Interviewer: The target is the NifU C-terminal domain-containing protein of the NIF FeS cluster assembly system, from a Thermoprotei archaeon.

Target sequence: MRPNNCKASYGDRYEKNRASPNIMDALREKIERAIDIYNRYRAPEAIASLISIDNKKVIIKFKGPFCVGCGISDWIEDFKYVLLEEFGMDTEIMELKEVRNEDSRWIIAIFKLLNP

Starting nanobody, numbered sequentially along the chain: QVQLVETGGGLVQTGGSLRLSCKASGRTDGRLAMGWFRQAPGKERDFVAKIAAFSSYATYADSVKGRFTISRDNASNMVYLLMNNLKPEDTAVYYCAAGRLYFSGGRFRYVYDYWGQGTQVTVSS

Modelled complex:
């Protein structure tokens, strides 16, 4: 039996921001903590991981069985509320994209940072 | 299984300051948000301030912003409410509360299941 499910490489390397590394480090830390909180409560039905971040947008991958049936956006909005309630980060969901390969599918969500 | 005990209430004049303390004890099965609520005679219980479960982020009612400060010392399981520039309308019984995270299909929120006995704060003219 030849397992080919060791694909875990993308999302591991994120380009750091070019202009303000101390601001981006603090933002990245908050996002990564929010992902940890989200996954603690929503996994394994939905598992979030960071794709990219800049000072205007956060792009998150959501994978799991939640993709079947209704309420997909509600699962993504839970992440929005983790950001707001735990870190005071107000966001708007700009876009949800379904992405597929041969054995899986996931949702790419783009969050715009609104920050008052 | 969480017990909350408030201390530090009392009588203070308008413009004065007071610090409330809340000791949390007992078993906790997860991280809790901590909050302060108040209830004036004949009124509903009102939100005053909270501090997030997993961070130091604090949220305040508009009526107390800039005057009150919530803080938490995780080592001692203490939560504090520093109240400055007190006004007669701040007169109330103040309650410490602890909230657990709750999911309800697209809504992430705290549910406050644990409450202290309350401590009276009276602000005289």
């Amino acid at each position: 039996m030849r397992p080919n499910n060791c694909k875990a490489s993308y999302g591991d390397r994120y380009e750091k921001n070019r202009a303000s590394p101390n601001i981006m480090d603090a933002l990245r830390e908050k996002i990564e903590r929010a992902i940890d909180i989200y996954n603690r409560y929503r996994a394994p039905e939905a598992i979030a991981s960071l794709i990219s971040i800049d000072n205007k947008k956060v792009i998150i991958k959501f994978k799991g069985p939640f993709c079947v049936g209704c309420g997909i956006s509600d699962w993504i909005e839970d992440f929005k509320y983790v950001l707001l309630e735990e870190f005071g980060m107000d966001t708007e969901i700009m876009e949800l994209k379904e992405v597929r390969n041969e054995d899986s599918r996931w949702i790419i969500a783009i969050f715009k940072l609104l920050n008052p | 299984q969480v017990q909350l005990v408030e201390t530090g209430g009392g009588l203070v004049q308008t413009g004065g300051s007071l610090r409330l303390s809340c000791k949390a004890s007992g078993r906790t099965d997860g991280r809790l948000a901590m909050g302060w609520f108040r209830q004036a005679p004949g009124k509903e219980r009102d939100f005053v301030a909270k501090i997030a479960a997993f961070s130091s982020y604090a949220t305040y009612a508009d009526s107390v912003k800039g005057r009150f400060t919530i803080s938490r010392d995780n080592a001692s399981n203490m939560v504090y409410l520093l109240m400055n520039n007190l006004k007669p309308e701040d007169t109330a019984v103040y309650y410490c509360a602890a909230g657990r995270l709750y999911f309800s299909g697209g809504r992430f929120r705290y549910v406050y299941d644990y409450w202290g006995q309350g401590t009276q704060v009276t602000v005289s003219s």

Designer: Every structure and binding effect here is a computed prediction, with nothing measured.

Interviewer: The first mutant is S55→D/F108→K. Binder S55 hydrogen-bonds to the backbone of target E86 and touches F87, while F108 lies against target Y81 and V82. Is it a weaker or stronger partner?

Designer: Far weaker, the model suggests, with no reliable bound arrangement. Aspartate near E86 may be repelled, and lysine may suit the Y81/V82 surface poorly, but either could be responsible. The start remains the working design.

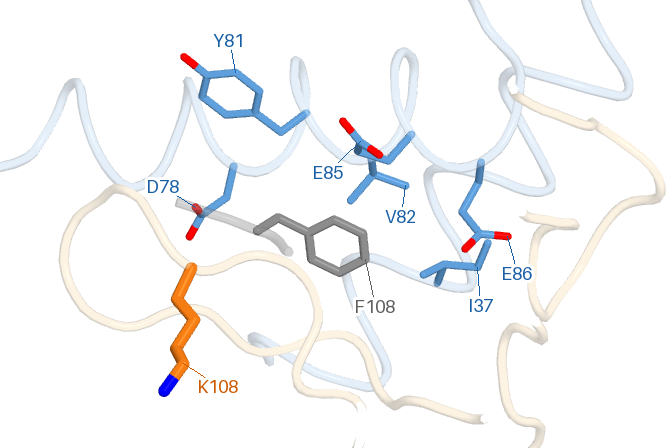
F108→K overlaid on the earlier pose near target Y81 and V82, with the old side chain gray, the new one orange and target residues blue. In every panel, a dashed line is a polar contact in that particular model; the text goes by what most predictions agree on, which may be fewer bonds.

Interviewer: Binder Y110, in CDR3, hydrogen-bonds to target E86. Where does Y110→I belong: stronger binder, weaker binder or no change?

Designer: A stronger binder, by prediction, and it becomes the working design. Isoleucine gives up that bond and only grazes target E85, but binder F103 gains contact with target D78 and V82. The smaller side chain may let the loop settle better.

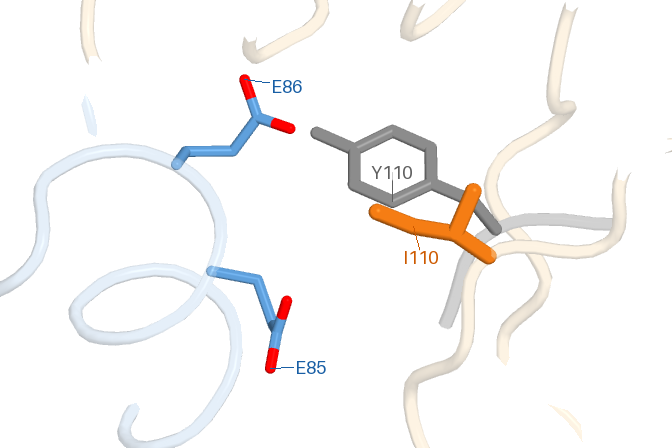
Y110→I beside target E85 and E86.

Interviewer: Binder Y57 rests on target E86, F87 and G88, and F103 on Y41, R42, D78 and V82. Does Y57→D/F103→Y make it stickier?

Designer: No, it is predicted to be much less sticky, and no dependable complex emerges. Replacing a ring with an acid beside E86 is a plausible cause, though the added hydroxyl at 103 could contribute.

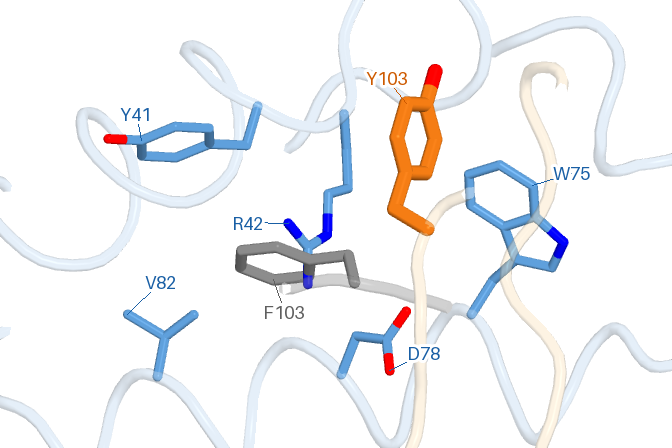
F103→Y among target Y41, R42, D78 and V82.

Interviewer: What would you expect from Y57→G alone, at that same E86 to G88 contact?

Designer: It probably weakens binding greatly; the model cannot place the binder with confidence. Glycine adds no charge, so losing the ring's packing, or loosening CDR2, seems damaging enough by itself.

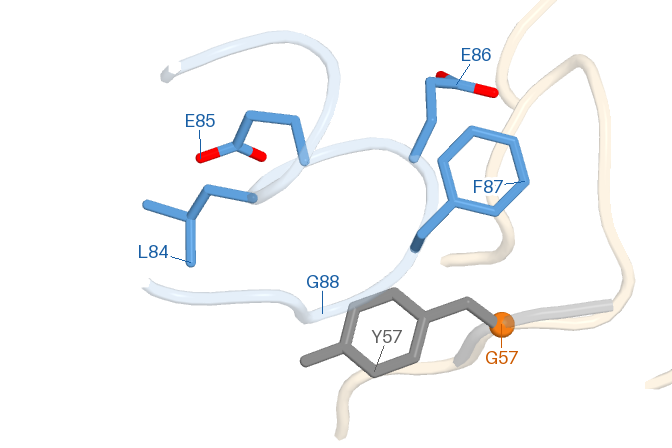
Y57→G overlaid on the earlier pose near target E86, F87 and G88.

Interviewer: Take F54→Y/L101→Y/F108→L. Binder F54 touches target I37, R40, Y41 and E86, with backbone bonds to R33 and E86. L101 touches Y41. F108 meets Y81, V82 and E85, and its backbone bonds to D78. What happens to the bound state?

Designer: It is greatly stabilised in the prediction, so this is now the working design. Y54 keeps the backbone bonds and adds hydrogen bonds to target R40 and Y41. Y101 reaches I37, Y41, Y81 and E86, hydrogen-bonding to E86, while L108 shifts onto Y41 and D78. Binder R109 and I110 engage Y81, though F103 loses Y41, D78 and V82. Tyrosine's ring and hydroxyl plausibly suit this partly greasy, partly polar surface, but no single mutation can take the credit.

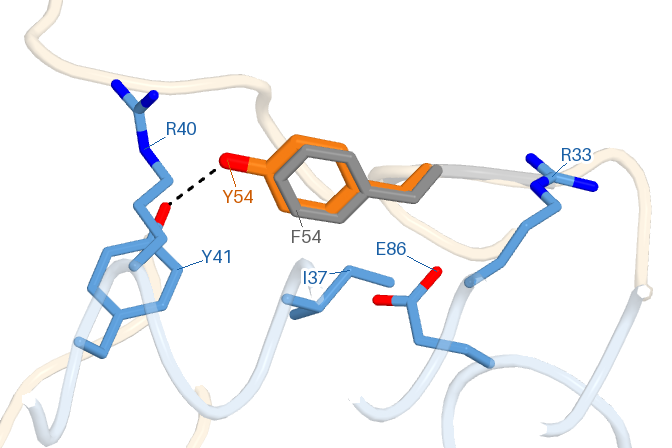
F54→Y among target R33, I37, R40, Y41 and E86.

Interviewer: Binder A52 sits against target E86, and R109 against Y81. Is A52→L/R109→W a weaker or stronger partner?

Designer: Much weaker, it appears, with no trustworthy modelled pose. Leucine may crowd the close approach to E86, or tryptophan may fit poorly where a flexible cation lay near the target's acids.

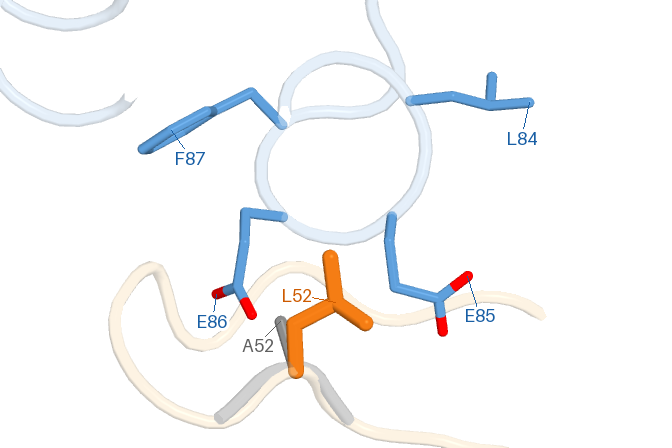
A52→L overlaid on the earlier pose near target E85, E86 and F87.

Interviewer: Binder Y112 has no lasting contact with the target. Which bin for Y112→F?

Designer: No appreciable change is predicted. Phenylalanine makes no steady contact either, so the hydroxyl seems dispensable. The working design keeps Y112.

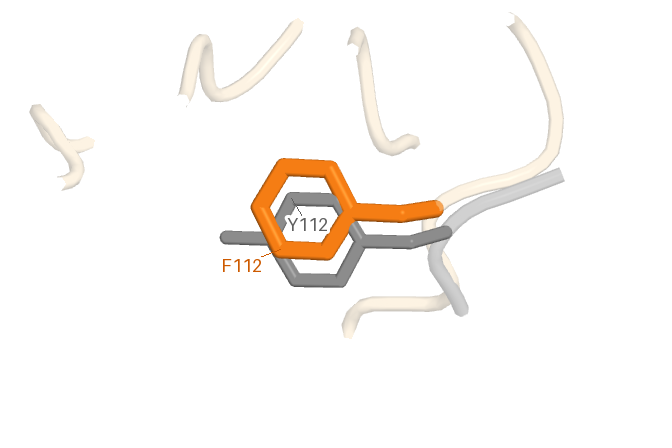
Y112→F, with no target residue close enough to draw.

Interviewer: Binder Y54 and Y101 both touch target I37, Y41 and E86, while S55 hydrogen-bonds to E86 and touches F87. Is Y54→V/S55→W/Y101→V stickier?

Designer: No, far less sticky in the model, which finds no convincing complex. Two rings are removed and a bulky one replaces a small serine. Lost packing or crowding could each explain it.

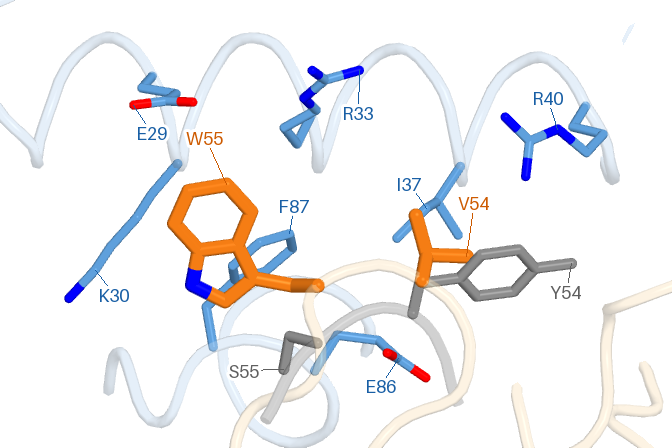
Y54→V/S55→W near target R33, I37, E86 and F87.

Interviewer: Binder I110 touches target Y81 and E85, and its backbone bonds to Y81. What should I110→E do to binding?

Designer: Probably weaken it. Glutamate keeps the Y81 contacts but brings negative charge close to target E85 and E86, so repulsion is the likely cause. Binder R107 gains a salt bridge to D78, yet Y54, S55 and Y101 each lose an interaction. I110 stays.

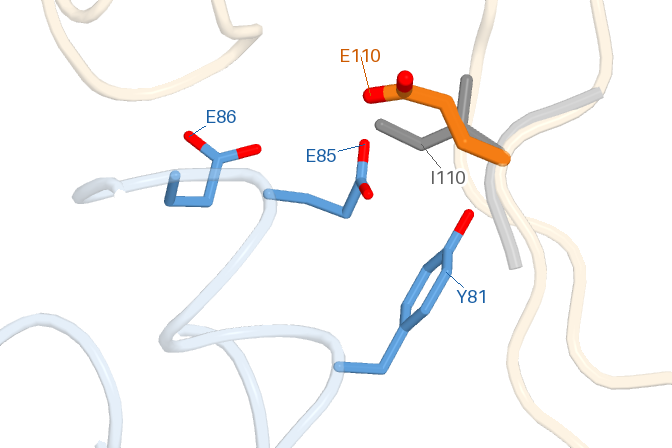
I110→E beside target Y81, E85 and E86.

Interviewer: Binder A52 touches target E86, and L108 touches Y41 and D78. How does A52→G/L108→G affect the bound state?

Designer: It is predicted to be severely destabilised, leaving the pose uncertain. Glycines remove packing and make both loops more flexible, although the two effects cannot be separated here.

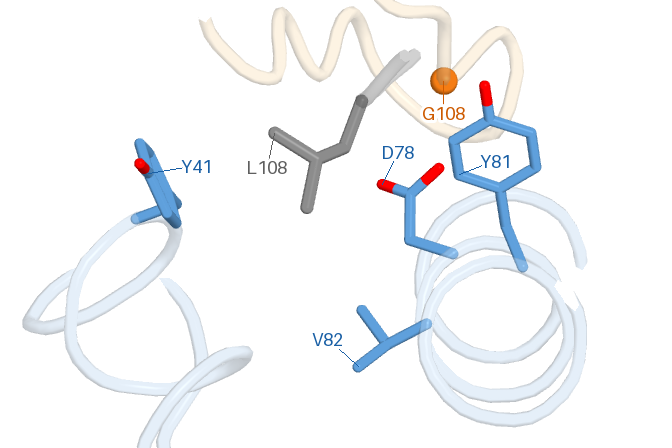
L108→G near target Y41, D78, Y81 and V82.

Interviewer: In CDR1, binder D29 forms a salt bridge with target R40, and G30 brushes R40 and Y41. Y101 spans I37, Y41, Y81 and E86. Is D29→R/G30→M/Y101→E weaker or stronger?

Designer: Far weaker, it appears; no reliable binding mode is computed. Arginine would face R40 and glutamate would face E86, both like-charge pairings. The lost ring or methionine's bulk might also matter.

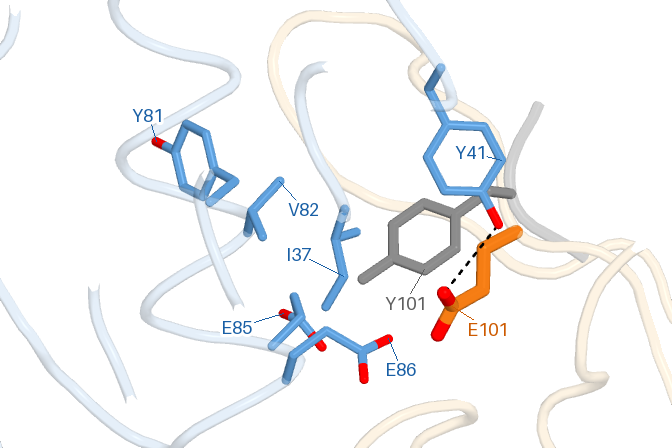
Y101→E among target I37, Y41, Y81 and E86.

Interviewer: Binder Y102 makes no steady target contact, and F103 leans on target R42. Which bin for Y102→R/F103→I?

Designer: A predicted stronger binder, carried forward as the working design. I103 still meets R42, and R102 has no lasting contact. Binder R107 now touches D74 and forms a salt bridge with D78, while Y54 loses its bond to R40. Extra positive charge may suit this acidic region, but that bridge also appeared with I110→E, so it is not a full explanation.

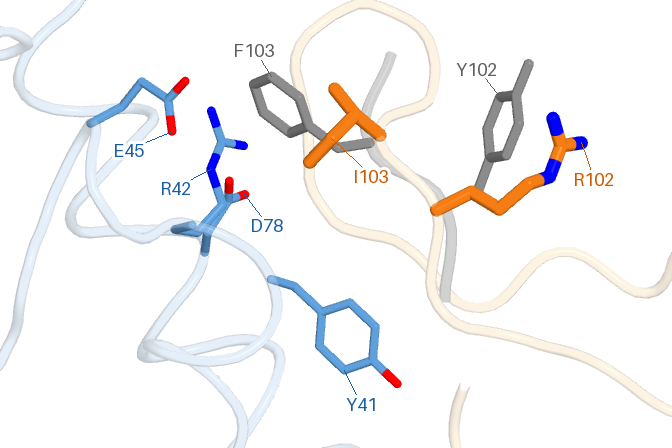
Y102→R/F103→I near target Y41, R42, E45 and D78.

Interviewer: Binder K50 forms a salt bridge with target E85. Does K50→R make it stickier?

Designer: No, about equally sticky in the model. Arginine keeps the bridge, though binder I110 loses its contact with E85. Either cation seems to serve, and K50 stays.

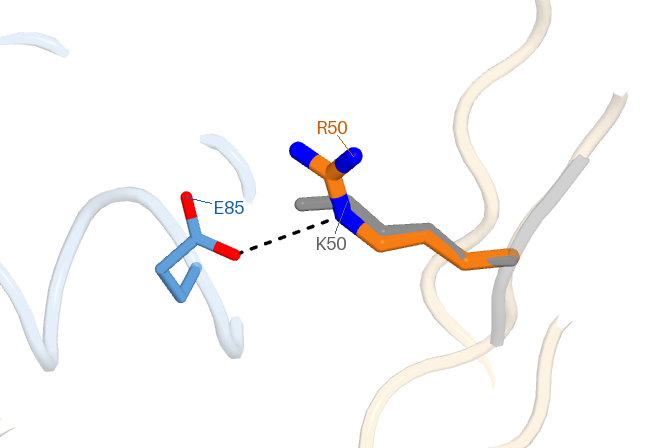
K50→R beside target E85.

Interviewer: Binder Y54 packs against target I37, Y41 and E86, hydrogen-bonds to Y41, and has backbone bonds to R33 and E86. What do you expect from Y54→V alone?

Designer: Probably next to nothing. Valine loses Y41 but keeps I37, E86 and both backbone bonds. Elsewhere, binder D29 loses its bridge to R40, and Y101 its contact with Y81. The ring at 54 seems optional, which points toward S55→W or Y101→V in the earlier triple mutant, though the background differs. Y54 is retained.

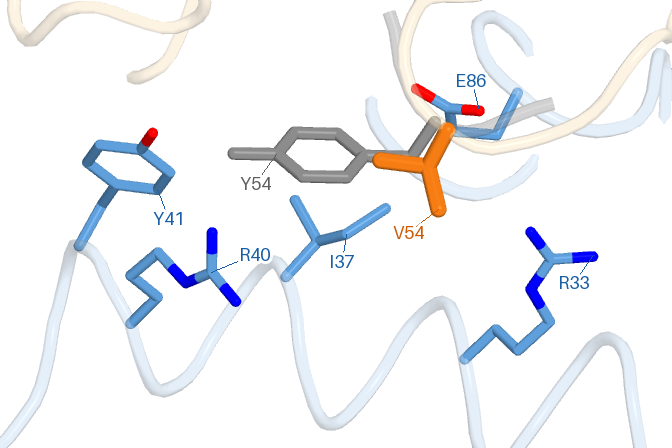
Y54→V among target R33, I37, Y41 and E86.

Interviewer: Binder Y57 covers target E86, F87 and G88, while Y101 contacts I37, Y41, Y81 and E86. What does Y57→F/Y101→V do to the bound state?

Designer: The prediction is a large destabilisation. F57 touches L84 and G88, leaving E86 and F87. V101 contacts only E86, and binder D29 and S55 each lose a bond. Valine is probably too short to span the target's helical surface, but the missing hydroxyl at 57 may share the blame.

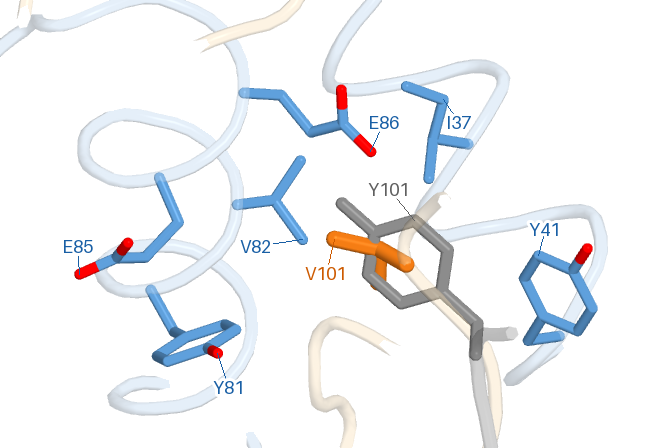
Y101→V near target I37, Y41, Y81 and E86.

Interviewer: Binder D29 pairs with target R40, and R31 just skims Y41. Is D29→F/R31→I a weaker or stronger partner?

Designer: Apparently neither, by prediction. Neither new residue holds a target contact, and binder A53 loses its backbone bond to E86. The R40 bridge seems expendable, perhaps because it lies at the interface's edge. The working design is unchanged.

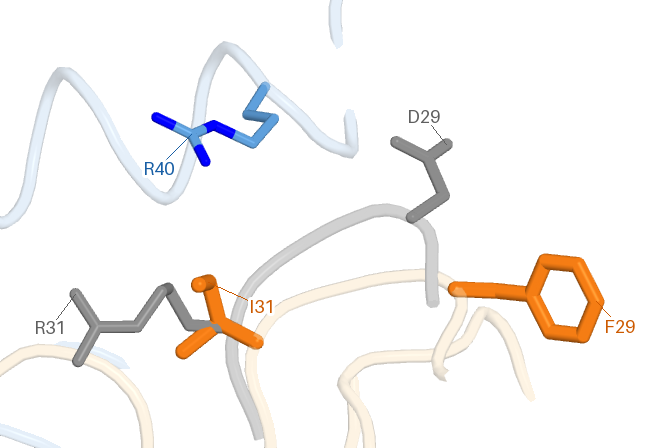
D29→F/R31→I near target R40.

Interviewer: Which design is best overall?

Designer: The one carrying F54→Y/L101→Y/Y102→R/F103→I/F108→L/Y110→I. It is predicted to bind far better than the start, with a confidently modelled interface.

Final sequence: QVQLVETGGGLVQTGGSLRLSCKASGRTDGRLAMGWFRQAPGKERDFVAKIAAYSSYATYADSVKGRFTISRDNASNMVYLLMNNLKPEDTAVYYCAAGRYRISGGRLRIVYDYWGQGTQVTVSS

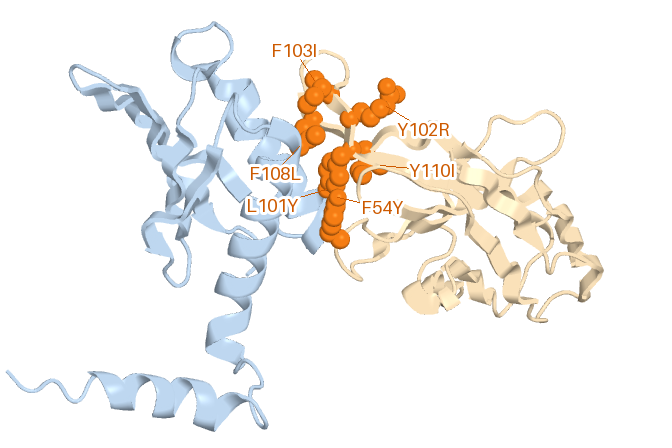
The final complex, with the target pale blue, the binder pale orange and side chains that differ from the start as orange spheres.

Interviewer: What does this target want from a binder?

Designer: The predictions favor a close fit around target E86, which binder residues 52 to 55, Y57 and Y101 all contact. They favor keeping small residues at 52 and 55 and tyrosine at 57 and 101, although among these only 57 is changed alone. Position 54 accepts tyrosine or valine, apparently relying on its backbone bonds and packing against I37 and E86.

Along the target's acidic helix, they favor lysine or arginine at binder 50 for E85, and the modelled complex has R107 and R109 pairing with D78. Aliphatic side chains at 103, 108 and 110 fit against target R42, Y41 and E85 respectively. Binder 29, 31 and 112 look more tolerant.

The predictions argue against acids near E85 and E86, and against stripping away the ring at 57. On the less direct evidence of combined mutations, they also disfavor bulk at 52 or 55, shrinking 101, and glycine at packed positions.